The target here is PurS, the bacterial phosphoribosylformylglycinamidine synthase subunit, and the binder is a nanobody. Everything below, structures and binding outcomes alike, was computed from models of the two chains together, not measured at the bench. Numbering simply counts along each chain, so it won't match the usual antibody schemes.

Target (PurS): MTKVQIVVTVRKGTLDPEARTIRRALRKSGADIDDLKVGKWFEVEFPNLNKEEALKEAEKIAKNVLSNPVVHQCIIKES
Starting nanobody: QVQLVESGGGLVQAGGSLRLSCAASGRTISDLSVGWFRQAQGKEREFVATINGGTGSTYYTNSVKGRFTISRDDATNTVYLQMNSLKPEDTAIYYCAATDELIVSDDADAELFDYWGQGTQVTVSS

The predicted pose of the binder on its target:
């Protein structure tokens, strides 16, 4: 059993409507912030893959299923 | 602690080639995701290419695809950036950077990288 974490965020310079909406709400409520980023955290469990195999598979999943490479970036590590 | 030392920069005519080297010490290079960033005068640092640790997957910014190739030599603990068909707009200081995690992006944020080299100047004349 190998667990792998995948974090998917919007690339720098790409519009993120969810982050913009939250930033606006925070500033309206009085928060003194410069910026806010929003991302999704995934933990994938591989019952039959070792570390090397699981990281390779996680890269494929991140690239092909969990993200759109045009607008996202992914960070992957073993749990 | 990881130390990264770049080399191979210089002056070259447009259409020419250069190979940059990034020698690592303190860690095995194949355990790291290693990338190249560049900064032209008056501009922000921009992503060029990465090679992921372990998996060896590579990613390139669009403007260099087909011209630049990133590679890794485990025997010398070194990552290379082969730059072919160089253009004046490739003129910049090139930085080697590394992180422990795998990066999936054609335009990775520099903030994702923990270790940085000193930079090497590449100048492409017309």
């Amino acid at each position: 059993m190998t667990k792998v974490q995948i974090v998917v965020t919007v690339r720098k310079g790409t519009l993120d409507p969810e982050a913009r909406t939250i930033r606006r709400a925070l500033r309206k409520s009085g928060a003194d912030i410069d910026d806010l980023k929003v991302g999704k955290w995934f933990e994938v469990e591989f019952p039959n893959l070792n570390k090397e195999e699981a990281l390779k598979e996680a890269e494929k999943i991140a690239k092909n299923v969990l993200s759109n490479p045009v607008v996202h970036q992914c960070i992957i590590k073993e749990s | 602690q990881v130390q990264l030392v770049e080399s191979g920069g210089g002056l070259v005519q447009a259409g020419g080639s250069l190979r940059l080297s990034c020698a690592a010490s303190g860690r095995t290079i194949s355990d790291l995701s290693v990338g190249w960033f560049r900064q032209a005068q008056g501009k922000e640092r921009e992503f060029v290419a990465t090679i992921n640790g372990g998996t060896g997957s590579t990613y390139y910014t669009n403007s260099v695809k087909g011209r630049f190739t990133i590679s890794r030599d485990d025997a010398t603990n070194t990552v290379y950036l082969q730059m072919n068909s160089l253009k004046p707009e490739d003129t910049a200081i090139y930085y080697c950077a590394a992180t422990d995690e795998l990066i999936v992006s054609d335009d990775a944020d520099a903030e994702l990288f923990d270790y940085w080299g000193q930079g090497t100047q590449v100048t492409v004349s017309s």

In the starting model, CDR2 and CDR3 made the contacts. CDR2 lay over a target helix, where the binder's Asn52, Thr55 and Ser57 hydrogen-bonded to the target's Glu59, Thr55 also touched target Leu55, and Tyr59 leaned on target Lys63. CDR3 ran beside a target strand. Its Leu102 and Val104 formed backbone-to-backbone hydrogen bonds with target Ile76 and Cys74, while Glu101 and Leu112 lay against Ile75. The loop's acids faced basic residues: Asp107 paired with target Arg11, Glu111 with target Lys37, and Asp109 reached target Lys12 and Gln73.

Trial 1 combined T55V, I103V, D107S and D109S. Thr55 touched target Leu55 and hydrogen-bonded to Glu59, Ile103 only grazed Cys74 and Ile75, Asp107 held a salt bridge to Arg11, and Asp109 bonded to the backbone of Lys12 and to Gln73. The set was computed to be unfavorable, so the start remained the current lead. Val55 shifted to target Lys56 and lost the Glu59 bond, Ser107 kept only a hydrogen bond to Arg11, and Ser109 kept only its backbone bond to Gln73. Val103 was unchanged in its contacts. Losing two negative charges beside basic residues probably hurt, though the four mutations can't be separated here.

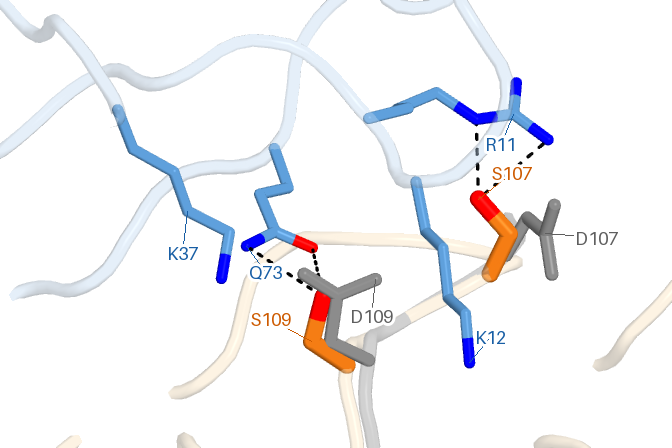
D107S and D109S near target Arg11, Lys12, Lys37 and Gln73, with the old side chains in gray, the new ones in orange and the target in blue. Only one of the repeated predictions is pictured each time, with dashes for its possible hydrogen bonds; the text follows the consensus of the predictions, so the two can differ.

Trial 2 was a single mutation, S57T, in CDR2. Ser57 hydrogen-bonded to the target's Glu59. The change was predicted to be beneficial, and Thr57 was carried forward in the current lead. The new residue kept the hydrogen bond and also rested against Glu59. Threonine's extra methyl group likely supplied that added contact.

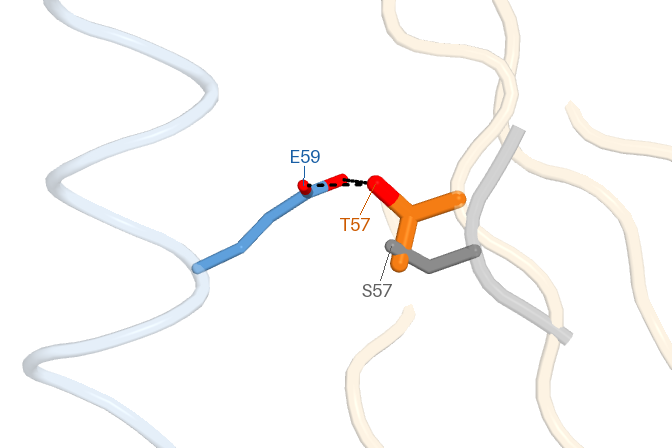
S57T beside target Glu59.

Trial 3 tested L102Y in CDR3. Leu102 sat among target Leu55, Glu59 and Ile76, with its backbone bonded to that of Ile76. By the model, the variant was far less likely to bind, and Leu102 stayed. Tyr102 preserved the backbone bond and the touch on Leu55, but its side chain contacts with Glu59 and Ile76 were gone. A larger, more polar side chain probably fits this largely greasy spot less well than leucine.

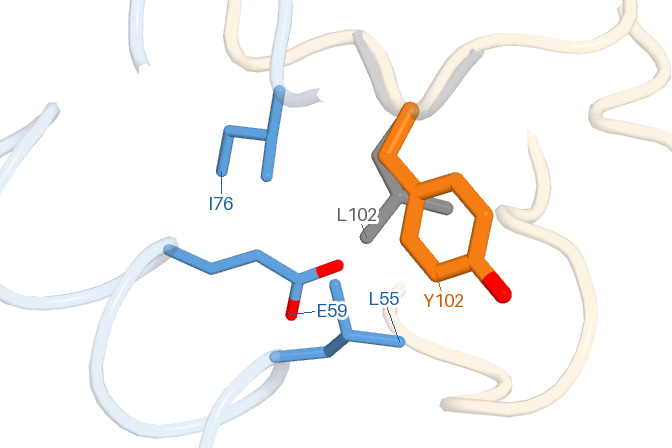
L102Y with target Leu55, Glu59 and Ile76.

Trial 4 isolated one of the positions from trial 1, with D109G. Asp109 used its side chain to bond to the backbone of target Lys12, lay against Lys12 and Gln73, and bonded to Gln73 as well. The mutation was computed to be unfavorable, and Asp109 was kept. Gly109 retained only the hydrogen bond from its own backbone to Gln73. Everything the side chain had done was lost, which is the likely reason, and it suggests that Asp109 mattered in its own right.

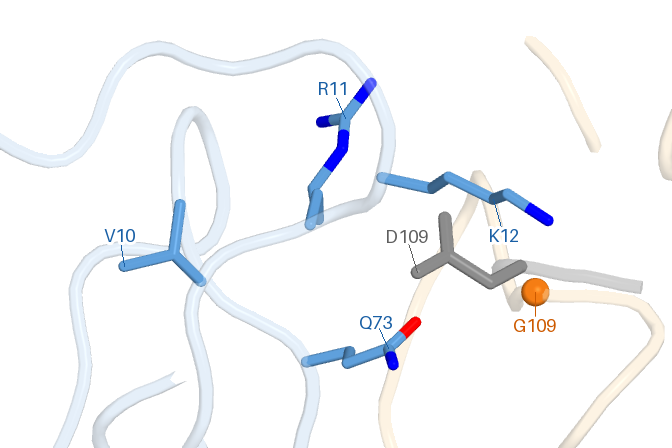
D109G with target Val10, Arg11, Lys12 and Gln73.

Trial 5 combined Y59R, I103E, D107Y and E111T. In the current lead, Tyr59 and Ile103 made only light contact, Tyr59 with target Glu59 and Lys63, Ile103 with Cys74 and Ile75. Asp107 and Glu111 held salt bridges to Arg11 and Lys37. The set was predicted to be strongly deleterious, and none of it was kept. The model gave no trustworthy placement, so no new contacts can be read. Removing the acids that faced Arg11 and Lys37 may have contributed, but the blame can't be divided.

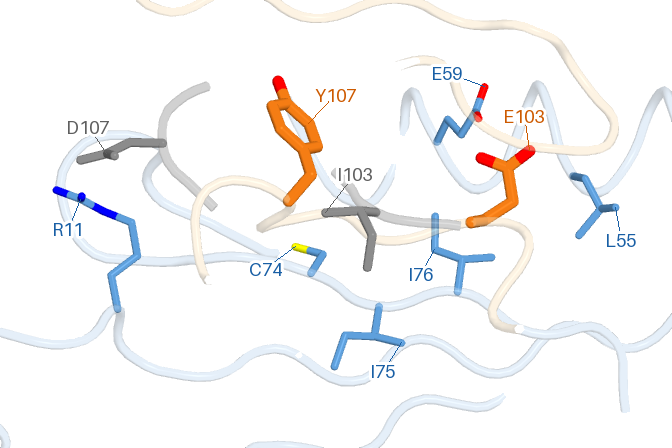
I103E and D107Y, laid onto the earlier design's pose, with target Arg11, Leu55, Glu59, Cys74, Ile75 and Ile76.

Trial 6 was N52S, in CDR2. Asn52 hydrogen-bonded to the target's Glu59. The variant was much less likely to bind, by the model, so Asn52 stayed. Ser52 merely brushed Glu59, and two neighboring contacts also disappeared: Thr57 against Glu59 and Val104 against Lys63. Serine is shorter than asparagine, so it probably couldn't reach far enough to replace the lost bond.

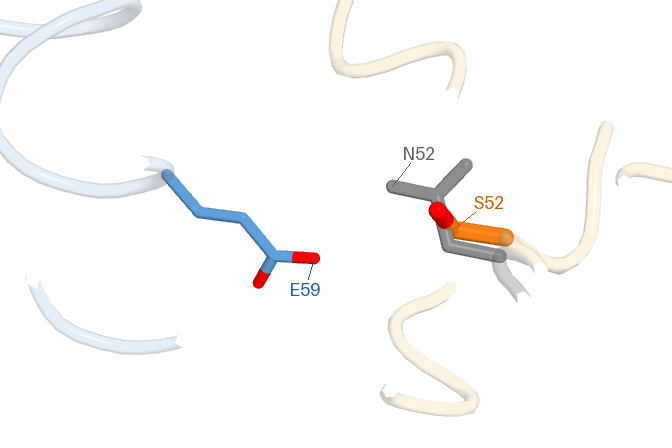
N52S beside target Glu59.

Trial 7 brought together Y59S, L102F, I103V and V104Q. Tyr59 and Ile103 had only light contacts. Leu102 and Val104 were more deeply involved, bonding by backbone to Ile76 and Cys74, with Leu102 also against target Leu55 and Glu59, and Val104 against Glu59, Lys63 and Ile76. The combination was computed to be highly unfavorable, and the current lead was unchanged. The complex could not be placed with confidence. One plausible contributor is V104Q, which puts a polar side chain where a greasy one had lain against Cys74 and Ile76.

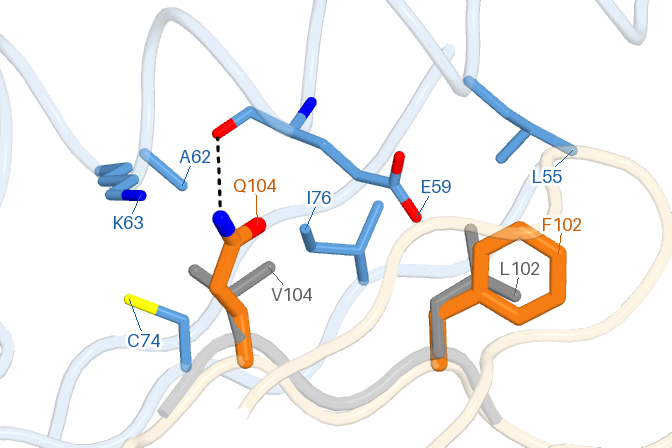
V104Q and L102F with target Leu55, Glu59, Ala62, Lys63, Cys74 and Ile76.

Trial 8 combined T57K, Y59K, L102W and E111R. Thr57 bonded to and rested on target Glu59, Tyr59 lightly touched Glu59 and Lys63, Leu102 sat against Leu55, Glu59 and Ile76, and Glu111 paired with Lys37. This set, too, was predicted to be severely deleterious and was dropped. Again the pose was too uncertain to yield contacts. E111R swaps an attraction to Lys37 for a likely repulsion, which could be part of the cause.

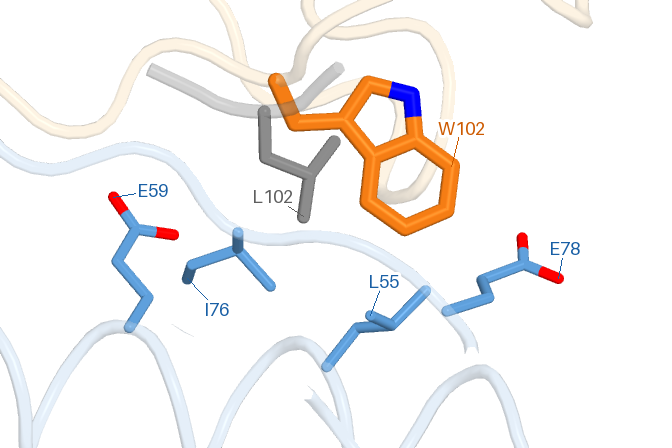
L102W with target Leu55, Glu59, Ile76 and Glu78.

Trial 9 was S105A, in CDR3. Ser105 rested against the target's Gln73. The mutation was predicted to be neutral, and the current lead kept its serine. Ala105 rested on Gln73 in the same way. The two side chains are similar in size, and the serine hydroxyl had no modeled bond to lose, so a flat result is reasonable.

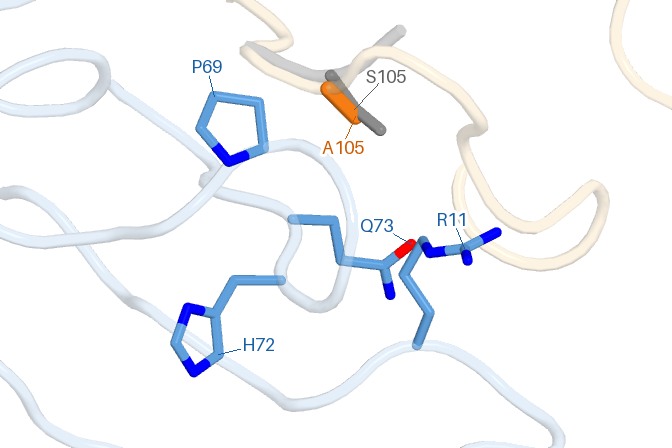
S105A with target Arg11, Pro69, His72 and Gln73.

Trial 10 combined N52G, T57N, Y59A and L102F. Asn52 and Thr57 both hydrogen-bonded to target Glu59, Tyr59 touched Glu59 and Lys63 lightly, and Leu102 occupied the spot by Leu55, Glu59 and Ile76. The model made this variant far less likely to bind, and nothing was carried forward. No dependable pose came out. N52G and Y59A strip away side chains facing Glu59, which probably weakened the CDR2 side, though L102F and T57N remain possible culprits.

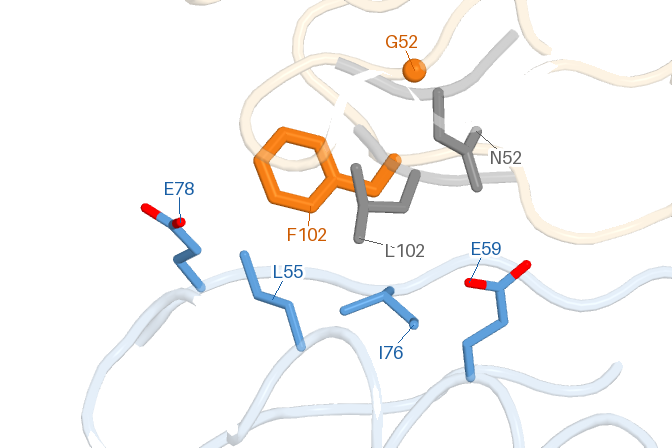
L102F and N52G with target Leu55, Glu59, Ile76 and Glu78.

Trial 11 combined N52H, G54L, T57S and E111D. Asn52 and Thr57 bonded to target Glu59, Gly54 had no lasting contact with the target, and Glu111 paired with Lys37. The set was computed to be favorable, and all four mutations entered the current lead, with position 57 returning to serine. Leu54 now lay across target Lys51 and Glu52, and Ser57 kept its bond to Glu59. His52 only skimmed Leu55, and Asp111 showed no steady contact. Elsewhere, Tyr59 gained a bond to Glu59, Ile103 settled on Ile75 and Asp106 paired with Arg11, while Thr55 let go of Glu59 and Leu102 of Leu55. The new leucine surface on the helix may have helped outweigh the losses, but no single mutation can claim the gain.

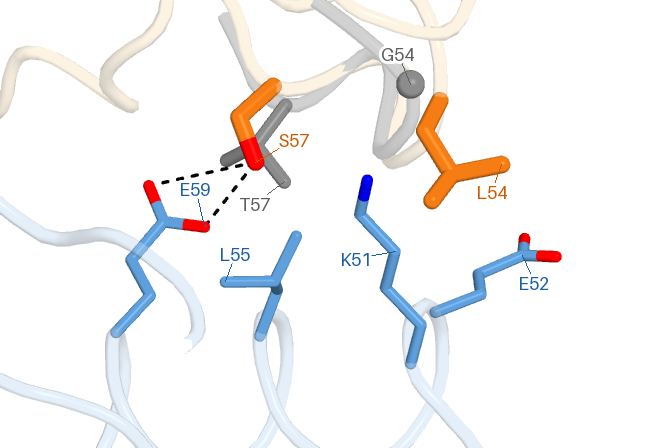
G54L and T57S with target Lys51, Glu52, Leu55 and Glu59.

Trial 12 combined S57L, E101F and L112F. Ser57 bonded to target Glu59, Glu101 lay on Ile75 and Lys77, and Leu112 lay on Ile75. The variant was more likely to bind, by the model, and all three mutations joined the current lead. Leu57 traded the hydrogen bond for contact with Lys56 and Glu59, Phe101 covered the same pair as before, and Phe112 touched Gln73 as well as Ile75. Leu102 regained Leu55 but left Glu59, and Thr55 and Ile103 lost their contacts with Leu55 and Ile75. Two aromatic rings near Ile75 probably offer more greasy surface, although the three changes were never scored apart here.

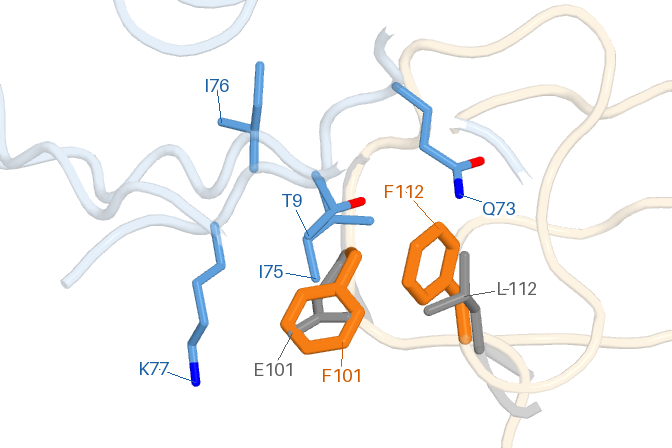
E101F and L112F with target Thr9, Gln73, Ile75, Ile76 and Lys77.

Trial 13 combined L54Q, L57N and I103P. Leu54 lay on target Lys51 and Glu52, Leu57 on Lys56 and Glu59, and Ile103 barely met Cys74 and Ile75. The set was predicted to be strongly deleterious, and the current lead stood. Gln54 moved to Leu55, Asn57 bonded to and rested on Glu59, and Pro103 touched what Ile103 had. Thr55, Tyr59 and Val104 even gained contacts, with Leu55, Glu59 and Lys63. The contacts therefore don't account for so large a drop; proline's rigidity within CDR3 is one possible cause.

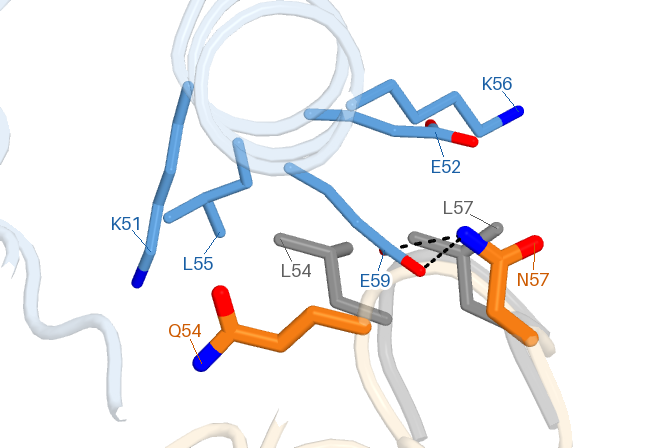
L54Q and L57N with target Lys51, Glu52, Leu55, Lys56 and Glu59.

Trial 14 combined L102F, I103A and D107Q. Leu102 sat on target Leu55 and Ile76 and bonded by backbone to Ile76, Ile103 made slight contact with Cys74 and Ile75, and Asp107 held its salt bridge to Arg11. The result was computed to be highly unfavorable, and all three mutations were discarded. Phe102 kept its contacts and added Glu59, Ala103 still grazed the same residues, and Val104 gained Lys63. Gln107 could offer Arg11 only a neutral hydrogen bond and some contact. Losing that charge pairing may have cost something, but the contacts leave most of the fall unexplained.

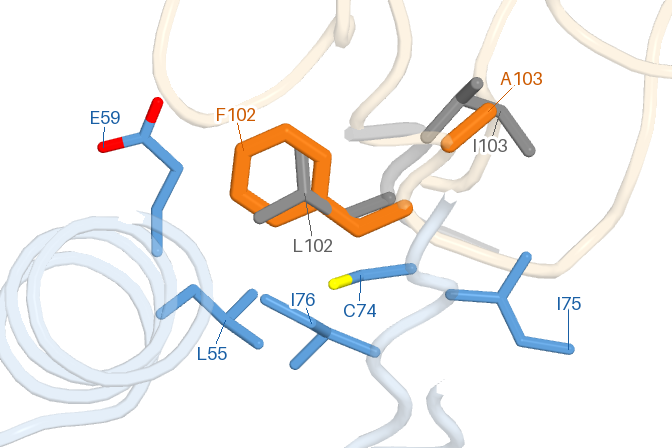
L102F and I103A with target Leu55, Glu59, Cys74, Ile75 and Ile76.

Trial 15 combined L57D, F101E, V104F and S105I. Leu57 lay on target Lys56 and Glu59, Phe101 on Ile75 and Lys77, and Val104 on Glu59, Cys74 and Ile76 with its backbone bond to Cys74, while Ser105 now hydrogen-bonded to Gln73. By the model, this variant was much less likely to bind, and the current lead was retained. There was no reliable pose to examine. L57D sets a negative charge near the target's Glu59, so repulsion may have played a part among the four changes.

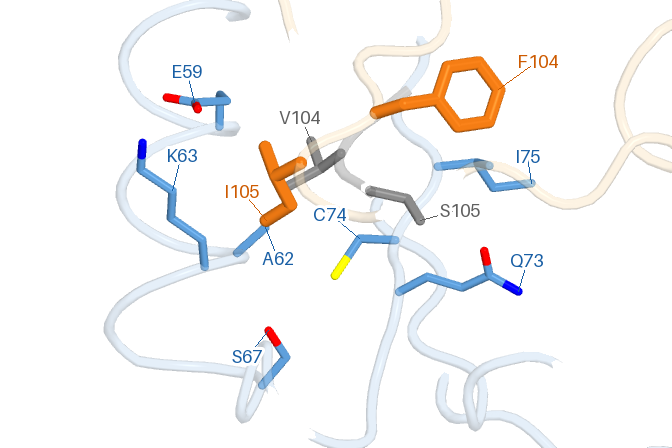
V104F and S105I, laid onto the earlier design's pose, with target Glu59, Ala62, Lys63, Ser67, Gln73, Cys74 and Ile75.

Trial 16 was L57T alone. Leu57 lay against target Lys56 and Glu59. The mutation was predicted to be neutral, so leucine stayed by default. Thr57 just grazed Glu59, but Thr55 picked up Leu55, Tyr59 rested on Glu59 and Val104 reached Lys63. Those small gains may have balanced the lost leucine contact.

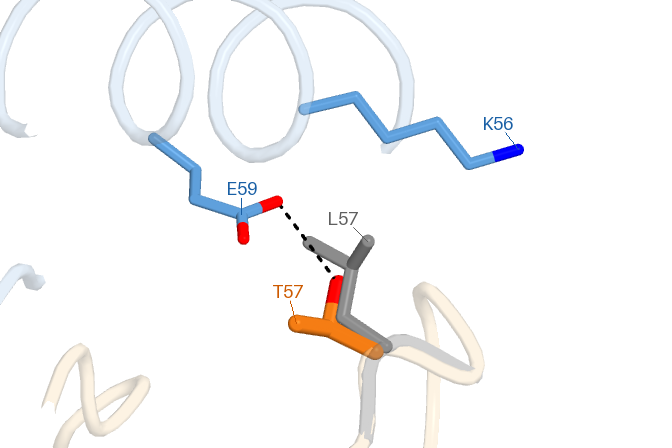
L57T with target Lys56 and Glu59.

Trial 17 was S105D. Ser105 hydrogen-bonded to target Gln73. The mutation was computed to be unfavorable, and Ser105 was kept. This happened even though Asp105 formed a salt bridge with Arg11 and rested on Gln73, while Thr55 and Val104 gained Leu55 and Lys63. Asp106 and Asp107 already served Arg11 in the current lead, so a third acid there may have added more crowding of negative charge than attraction.

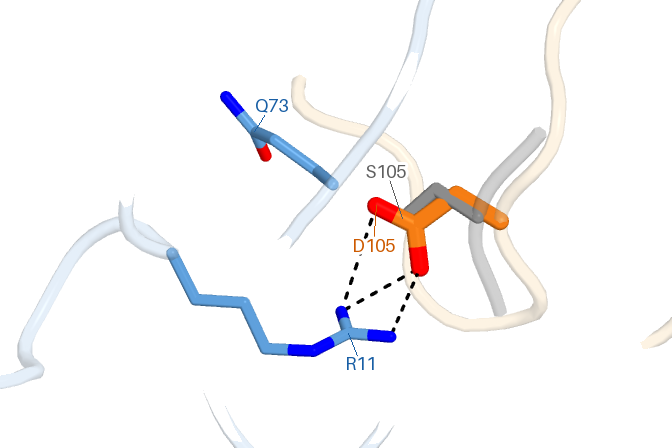
S105D with target Arg11 and Gln73.

Trial 18 combined T55W, L57Y, Y59Q and F101E. Thr55 lay on target Lys56, Leu57 on Lys56 and Glu59, and Phe101 on Ile75 and Lys77, while Tyr59 bonded to Glu59. The set was predicted to be severely deleterious, and the current lead was left as it was. The model could not settle on a pose. Two bulky aromatics in CDR2 may have crowded the helix, but the mutations weren't tested separately.

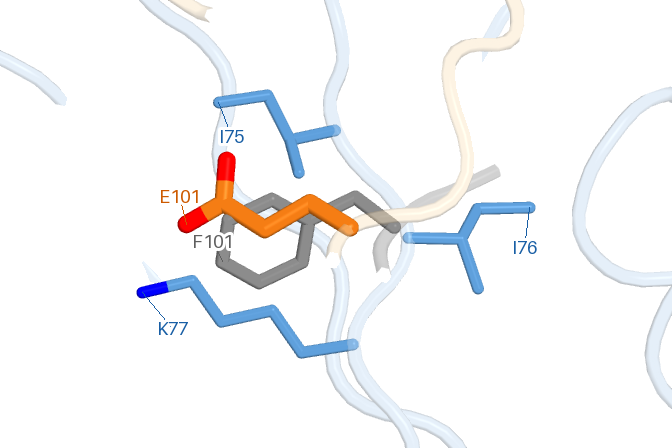
F101E with target Ile75, Ile76 and Lys77.

The best design overall was therefore the one that emerged from trial 12. It differs from the start by N52H, G54L, S57L, E101F, E111D and L112F, and was predicted to be far better than the start, with a confidently modeled interface.

Final nanobody: QVQLVESGGGLVQAGGSLRLSCAASGRTISDLSVGWFRQAQGKEREFVATIHGLTGLTYYTNSVKGRFTISRDDATNTVYLQMNSLKPEDTAIYYCAATDFLIVSDDADADFFDYWGQGTQVTVSS

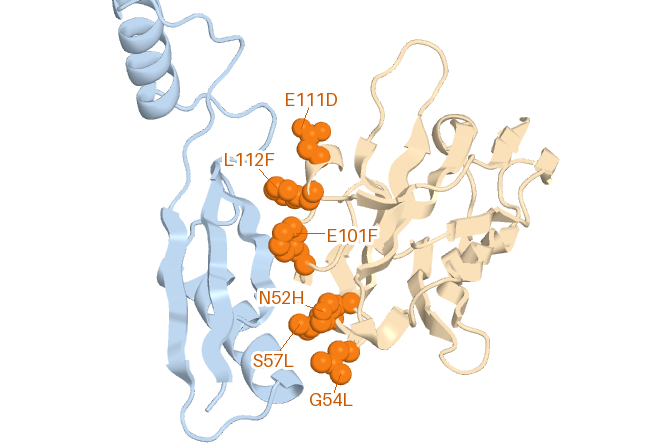
The whole final complex, with the target in pale blue, the binder in pale orange and the side chains that differ from the start as orange spheres.

So what do the predictions favor against this target? Along the strand, they favor a leucine at 102. Tyrosine alone did much worse there, and phenylalanine and tryptophan appeared only in sets that fell sharply. Val104 also looks worth keeping, though its replacements were never tested alone. Phenylalanines at 101 and 112 arrived with a gain and suit the greasy surface around target Ile75, but their separate shares are unknown.

Around target Arg11, Lys12 and Lys37, the binder wants acids. Asp109 has the clearest support, since glycine alone was worse. Asp107 is backed only by mixed sets, and at 111 aspartate came in with a gain while threonine and arginine came in with losses. More acid isn't automatically better: position 105 accepted serine or alanine, but aspartate was unfavorable.

Over the helix, a leucine at 54 is favored, though only from combined mutations. Position 57 is more forgiving: threonine beat serine early on and later matched leucine, while asparagine, lysine, aspartate and tyrosine appeared only in losing sets. Tyr59 is best left alone, as every set that replaced it fell sharply. Position 52 depends on its surroundings, because serine alone was very unfavorable, yet histidine was accepted alongside Leu54. Above all, the predictions advise against changing several contact residues at once, and against trusting a contact list alone, since some variants kept or gained contacts and still dropped.